# Editing a minibinder against an ATP synthase delta/epsilon subunit

The target was the ATP synthase F1 complex delta/epsilon subunit N-terminal domain-containing protein from an unclassified member of the Microgenomates group.

Target sequence: MIDSKPLSVTILNSESLVATQMATSVTSYNHLGIFDILPRHENFISIIQKQIIIHGVDGKDTAYDINKGVLKVSDDKVDIYLETVTKTATY

Starting binder: SEEEIEEEARELAEEFIEEYSPEGLRRLAASLPDAVDPQADSELALSEENIVVYYFIIELHRHLGDPEGEERARRALRRARALRARLRRRQ

The predicted pose of the binder on its target:
Amino acid sequence: MIDSKPLSVTILNSESLVATQMATSVTSYNHLGIFDILPRHENFISIIQKQIIIHGVDGKDTAYDINKGVLKVSDDKVDIYLETVTKTATY
Amino acid sequence: SEEEIEEEARELAEEFIEEYSPEGLRRLAASLPDAVDPQADSELALSEENIVVYYFIIELHRHLGDPEGEERARRALRRARALRARLRRRQ
Repeated sequence: MIDSKPLSVTILNSESLVATQMATSVTSYNHLGIFDILPRHENFISIIQKQIIIHGVDGKDTAYDINKGVLKVSDDKVDIYLETVTKTATY
Repeated sequence: SEEEIEEEARELAEEFIEEYSPEGLRRLAASLPDAVDPQADSELALSEENIVVYYFIIELHRHLGDPEGEERARRALRRARALRARLRRRQ
């Protein structure tokens, strides 16, 4: 139970909605390093990589390993567009 | 350099263009140009990633055949560059 407004997180890829959940914060990585998004965060757009960690309002952390994506923050919404559900090349 | 920034943005755009439908690309392109608040994050405003993001959006609009969207993104790029130059001068 949270008194402050949590973040509304949406993760998409080219095929589907990967996740939608409420979070107390989001952690990811960009070219400057690791960063956190908290409620009331300023507007922000970044190219992200490596991992997204959603710190859920229930205290549960959910991690997504990613290649690359684009993250946008506005009005306590975190929208993440993942570049790939890329098939692995095999032979 | 500016050539490296444009190439990075083109490479990223090509990855998304290959995977996302035109509708998905329009959604992504529409949500990015209005998200950066220059007064809210001077570290991002000073970084090359802020510029890469605008070139990325320009490439998406060019692919979609949306000259009005492309022009909006180019105006946003000009504002971002002006802000970056102003902030670098203050440092």

All structures and outcomes here were computed predictions, not measurements.

## The binder's first and third helices

The first mutant changed Val52 to Pro in the binder's third helix, where the valine had rested against target Ile47. It was likely a better binder than the starting design and became the incumbent. The proline kept Ile47 and also reached target His31. Proline is often tolerated near the start of a helix, and its rigid ring may have suited this spot.

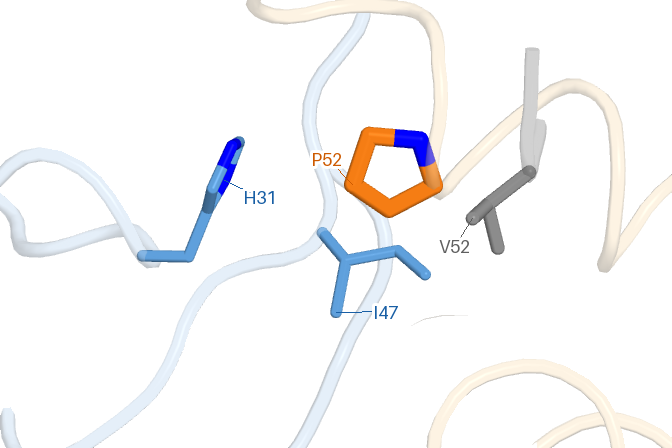
Val52 to Pro beside target His31 and Ile47, with the old side chain gray, the new one orange and target residues blue. The close-ups each come from a single predicted structure, whose polar contacts are dashed; only those that persist from model to model count as bonds in the text.

Next came Glu15 to Met, Glu19 to Arg and Glu49 to Gln. Binder Glu15 and Glu19 had sat near the like-charged target Glu83, with Glu19 hydrogen-bonded to target Thr84, while Glu49 touched target Leu32 and Phe44. Following these edits, the binder was predicted to bind much more strongly, and all three were kept. Met15 lay against target Glu83, Arg19 formed a salt bridge with it, and Gln49 added a hydrogen bond to target Asn30. Relief of charge repulsion was a plausible cause, though no edit was tested alone.

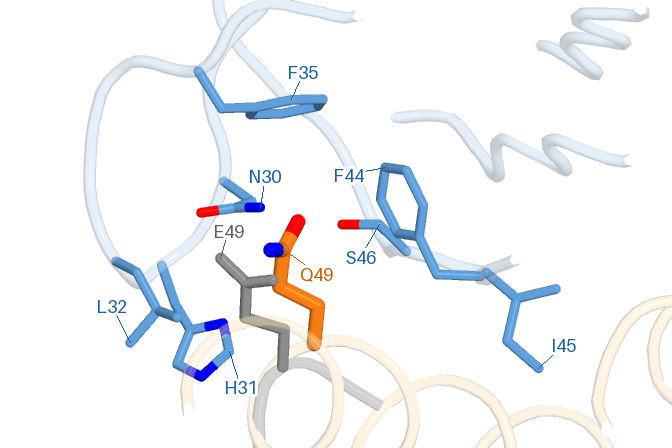
Glu49 to Gln among target Asn30, His31, Leu32 and Phe44.

## The loop between the second and third helices

Glu43 to Ser altered a binder loop residue with no lasting hold on the target. The mutant's modelled interaction was weaker than the incumbent's, so it was dropped. The serine made no steady contact either, and binder Ala35 lost its backbone hydrogen bond to target Asn43. The local contacts did not explain the result.

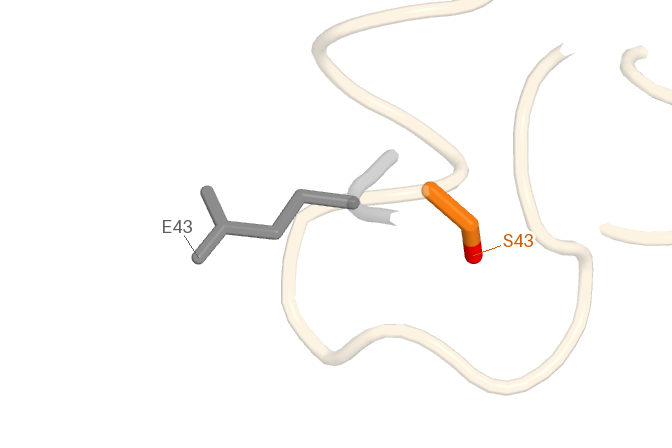
Glu43 to Ser, with no target residue near enough to draw.

Arg19 to Gln was paired with Val36 to Tyr. The arginine had bridged to target Glu83, and the valine had nestled against target Phe44 and Ile45. Swapping these in left a much weaker predicted binder. Gln19 still touched Glu83 but without the charge pairing, and Tyr36 found no stable partner, perhaps being too bulky for the valine's niche. Either loss could have been responsible.

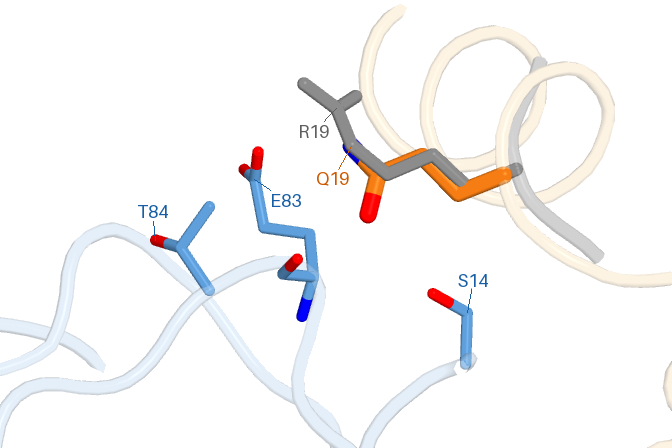
Arg19 to Gln near target Ser14, Glu83 and Thr84.

Another mutant combined Ala35 to Ser, Asp41 to Tyr and Ala45 to Ile. Binder Ala35 had touched target Lys72 and bonded through its backbone to target Asn43, whereas Asp41 and Ala45 only grazed target Glu42 and Leu32, respectively. With these edits, the binder was expected to bind far worse. Ser35 and Tyr41 held no steady contacts, the new isoleucine still only grazed, and binder Val36 slipped off target Ile45. The extra bulk apparently bought nothing while the end of the second helix came loose.

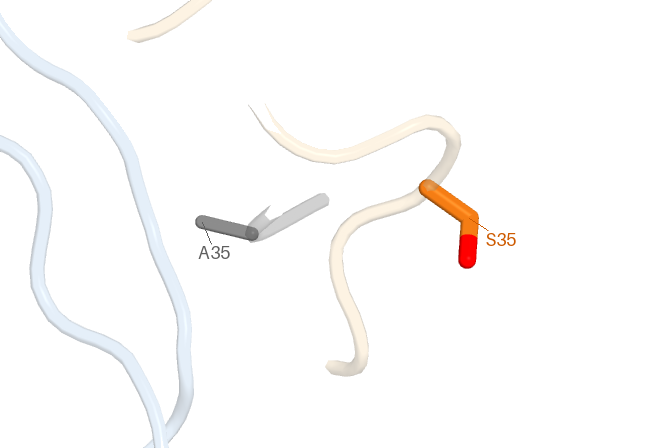
Ala35 to Ser, with the old binder laid onto the new pose and no target residue near enough to draw.

## Along the first helix and the start of the third

Glu8 to Ile, Leu46 to Ala and Asn50 to Leu were made together. Binder Glu8 had brushed target Lys68, Leu46 had lain on target Glu42 and Phe44, and Asn50 had hydrogen-bonded to the backbone of target Ile45. This was likely a far poorer binder than the incumbent. Ile8 leaned on Lys68, but Ala46 lost its partners and Leu50 scarcely reached Ile45. A leucine side chain cannot hydrogen-bond to a strand's backbone, which may have been part of the cost.

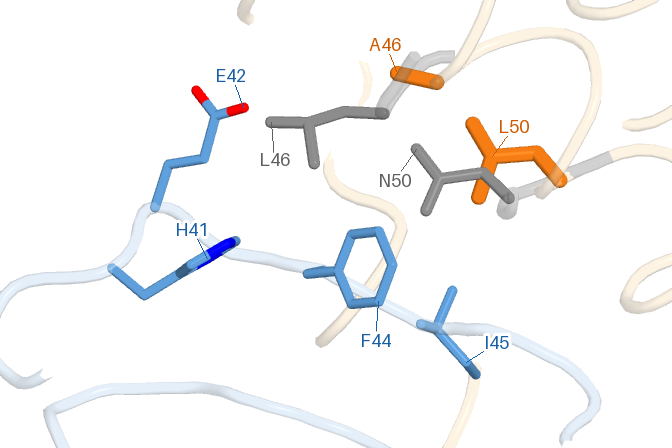
Leu46 to Ala and Asn50 to Leu beside target His41, Glu42, Phe44 and Ile45.

Tyr20 to Trp came with Ser47 to Val. The tyrosine had touched target Asn13 and Ser14 and hydrogen-bonded to the backbone of target Leu82, while the serine had no regular partner. The mutant was predicted to bind more strongly and became the incumbent. Trp20 kept those contacts and added target Leu12 and Tyr81, while binder Val47 stayed clear of the target. Binder Asn50 also gained a backbone-to-backbone bond with target Ile45. The indole, broader yet still a hydrogen-bond donor, seemed the likelier contributor, but it was never isolated.

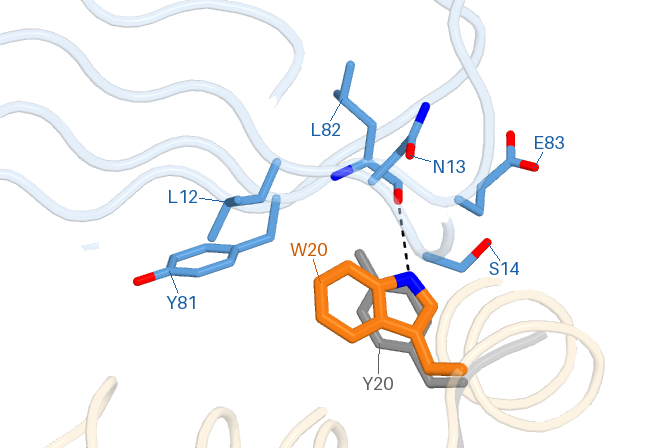
Tyr20 to Trp among target Leu12, Asn13, Ser14, Tyr81 and Leu82.

Glu8 to Gln and Phe16 to Leu followed. Binder Glu8 by now formed a salt bridge with target Lys68, and Phe16 covered target Tyr81, Leu82 and Glu83. The modelled interaction roughly matched that of the incumbent, which stayed in place. Gln8 hydrogen-bonded to Lys68, and Leu16 kept Leu82 and Glu83 but lost Tyr81. Compensation may have come from binder Glu11, which took over the salt bridge, and binder Leu12, which reached target Gly69 and Val70.

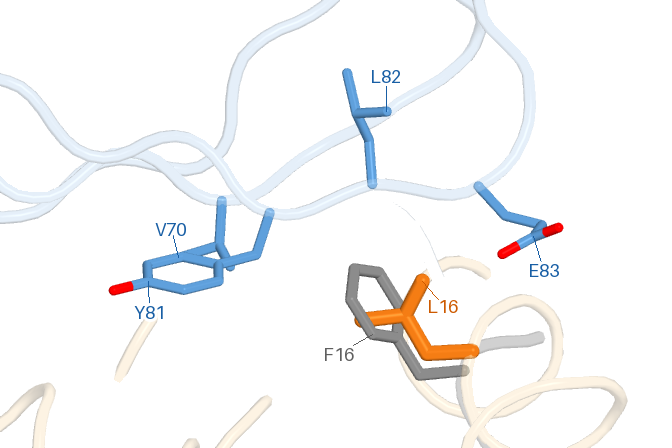
Phe16 to Leu near target Val70, Tyr81, Leu82 and Glu83.

## The hydrophobic face

Leu32 to Ile changed a residue in the binder's second helix that had sat among target Val70, Lys72 and Tyr81. This swap left a much weaker predicted binder. The isoleucine touched target Ile45 instead of those partners. Since the two side chains are isomers, shape was the likely issue: branching next to the backbone seemed to fit poorly here.

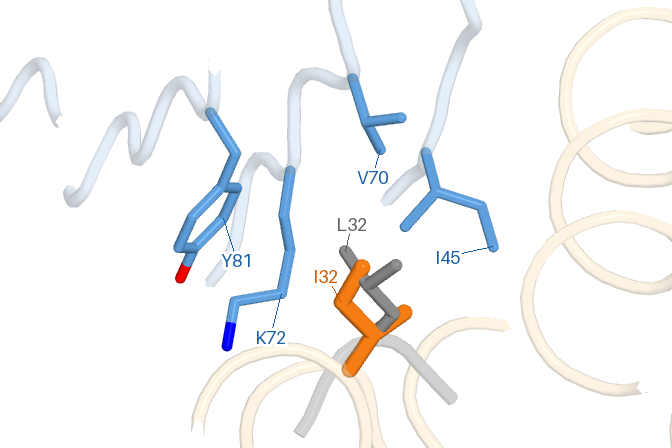
Leu32 to Ile among target Ile45, Val70, Lys72 and Tyr81.

Val53 to Asn replaced a binder side chain lying against target Ile45, Ser46 and Val70. With this edit, the binder was expected to bind far worse. The asparagine hydrogen-bonded to the backbone of target Ile45 and Ile47 but gave up Val70, and binder Leu32 lost target Tyr81. The new bonds probably could not pay for placing an amide in a greasy patch.

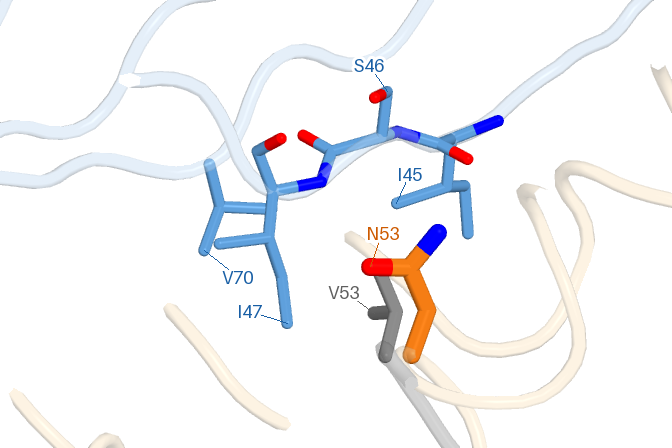
Val53 to Asn beside target Ile45, Ser46, Ile47 and Val70.

Phe16 to Met and Leu28 to Phe altered binder residues that both touched target Tyr81, with Phe16 also covering target Leu82 and Glu83. The mutant was likely a much poorer binder than the incumbent. Met16 only skimmed Tyr81. Phe28 added target Val70, but binder Leu32 lost both Val70 and Tyr81, suggesting that the new ring had crowded it out.

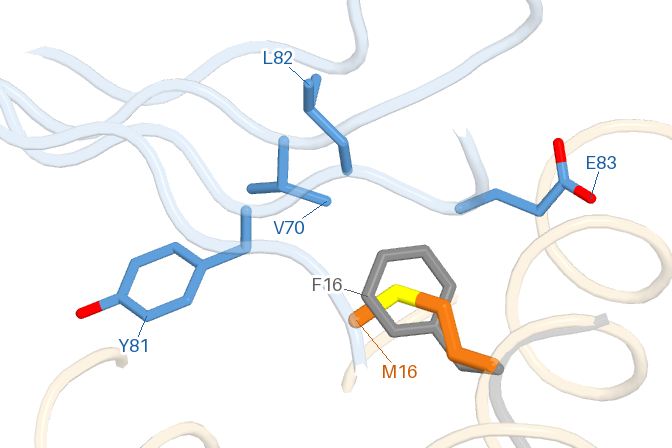
Phe16 to Met near target Val70, Tyr81, Leu82 and Glu83.

Phe16 to Leu returned, now with Leu46 to Tyr and Pro52 to Ala. The phenylalanine had covered target Tyr81 through Glu83, the leucine target Glu42 and Phe44, and the proline target Ile47. Predicted binding was much weaker after these edits. Leu16 kept only Glu83, Tyr46 traded Glu42 for a hydrogen bond to target His41, and Ala52 hardly met Ile47. Because Leu16 had been tolerated in other company, suspicion fell on the other edits or on the combination.

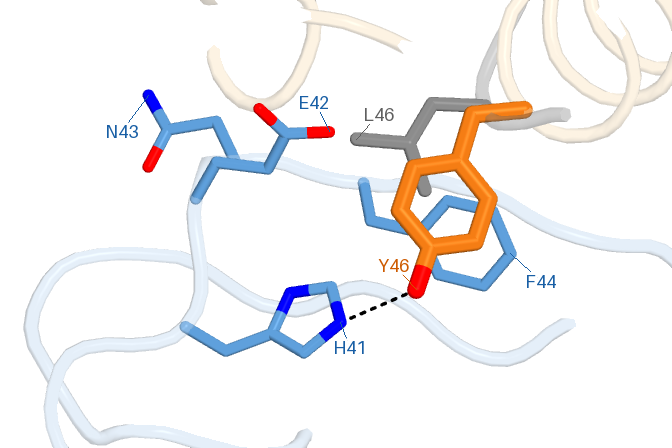
Leu46 to Tyr beside target His41, Glu42, Asn43 and Phe44.

Arg19 to Gln was then joined to Leu32 to Val. In this incumbent, binder Arg19 only brushed target Ser14 and Glu83, while binder Leu32 touched target Val70, Lys72 and Tyr81. The modelled interaction was far weaker than the incumbent's. Gln19 met target Thr84, and Val32 exchanged the leucine's partners for target Ile45. That echoed the isoleucine mutant and again implicated branching near the backbone, although Gln19 could have contributed.

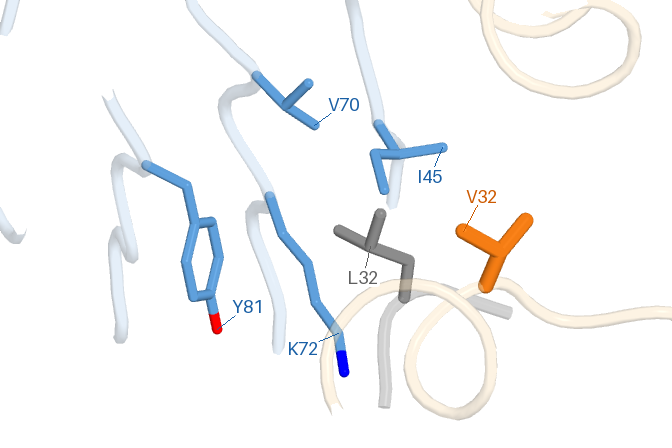
Leu32 to Val among target Ile45, Val70, Lys72 and Tyr81.

Phe16 to Arg put a charge where the binder's ring had covered target Tyr81, Leu82 and Glu83. It left a much weaker predicted binder. The pose shifted, Arg16 made only a backbone hydrogen bond to Glu83, and binder Trp20 lost target Leu12. Despite the nearby acid, this position appeared to need nonpolar packing more than a positive charge.

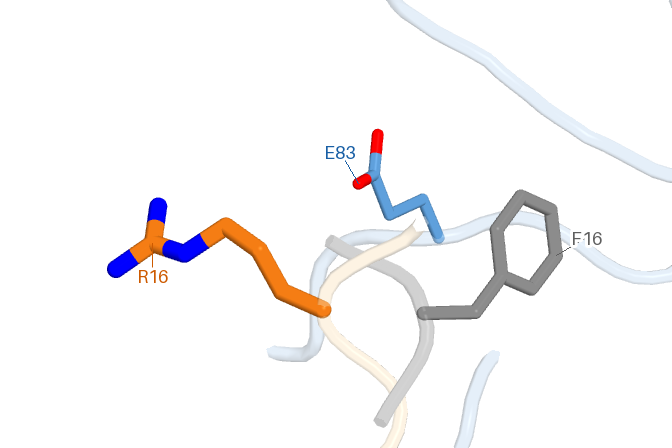
Phe16 to Arg near target Glu83, with the old binder laid onto the new pose.

## The third helix and its neighbours

Glu48 to Asp shortened a binder side chain that just grazed target His31 and Leu32. The mutant was expected to bind about equally well, and the incumbent was retained. The aspartate grazed the same residues, as one might expect of a conservative edit at the rim.

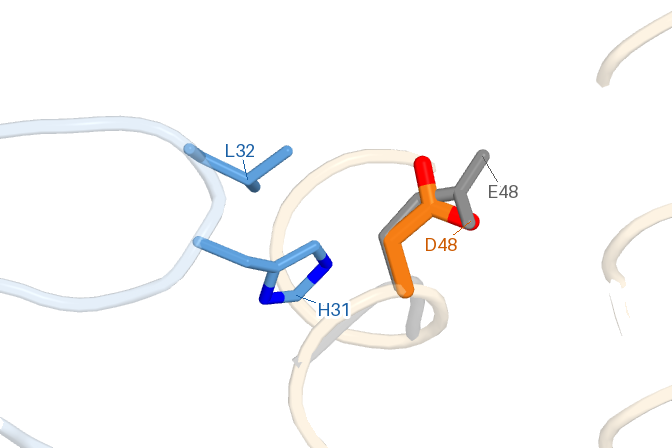
Glu48 to Asp near target His31 and Leu32.

Ala35 to Tyr, Asp41 to Lys and Phe56 to Asp were combined. Binder Ala35 had engaged target Asn43 and Lys72, Asp41 had brushed target Glu42, and Phe56 had rested on target Val70. This was likely a far poorer binder than the incumbent. It could not be placed reliably on the target, so its contacts were unknown. A bulky ring in the alanine's tight space and a charge against Val70 were both plausible causes.

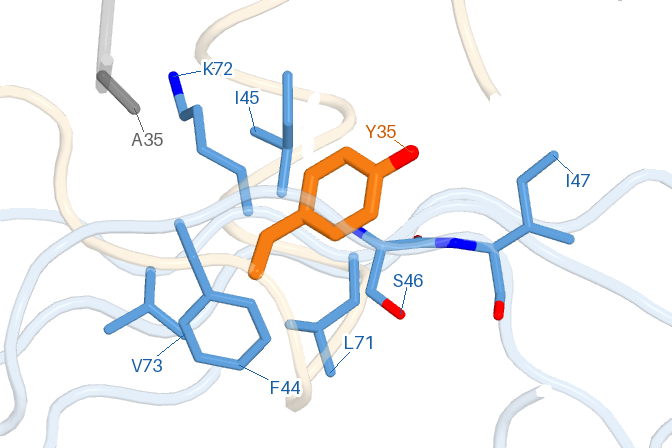
Ala35 to Tyr, laid onto the earlier design's pose, near target Phe44, Ile45, Ser46 and Lys72.

## What this target wanted

The best design carried Glu15 to Met, Glu19 to Arg, Tyr20 to Trp, Ser47 to Val, Glu49 to Gln and Val52 to Pro. It was predicted to bind far better than the starting design, with a confidently modelled interface.

Final binder: SEEEIEEEARELAEMFIERWSPEGLRRLAASLPDAVDPQADSELALVEQNIPVYYFIIELHRHLGDPEGEERARRALRRARALRARLRRRQ

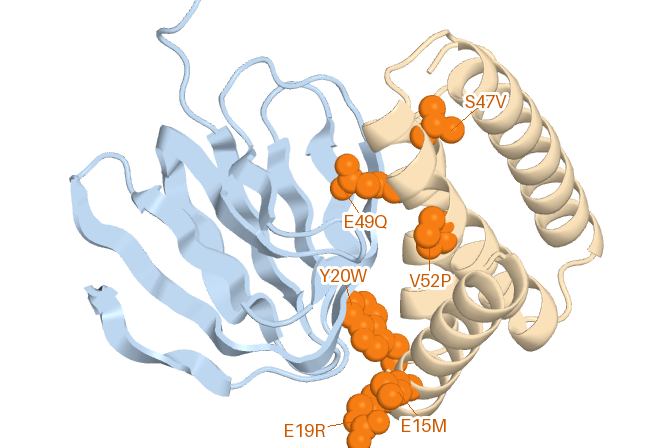
The final complex, with the target pale blue, the binder pale orange and side chains that differ from the start as orange spheres.

The predictions favored closely fitted nonpolar side chains over target Ile45, Ile47, Val70 and Tyr81. The clearest cases in the binder were leucine at 32, valine at 53, proline at 52 and phenylalanine at 16, where leucine passed in one combination. Evidence from combined edits also supported tryptophan at 20, small residues at 35 and 36, leucine at 28 and 46, and phenylalanine at 56.

Around that core, the favored binder had amides at 49 and 50 to hydrogen-bond with target Asn30, Ser46 and the Ile45 backbone, and no acids at 15 and 19 facing target Glu83. The predictions argued against isoleucine or valine at binder position 32, polar or charged replacements at 53 and 16, and probably extra bulk at 35 and 36. They also favored keeping binder Glu43 over serine, a reminder that a residue with little direct contact could still matter.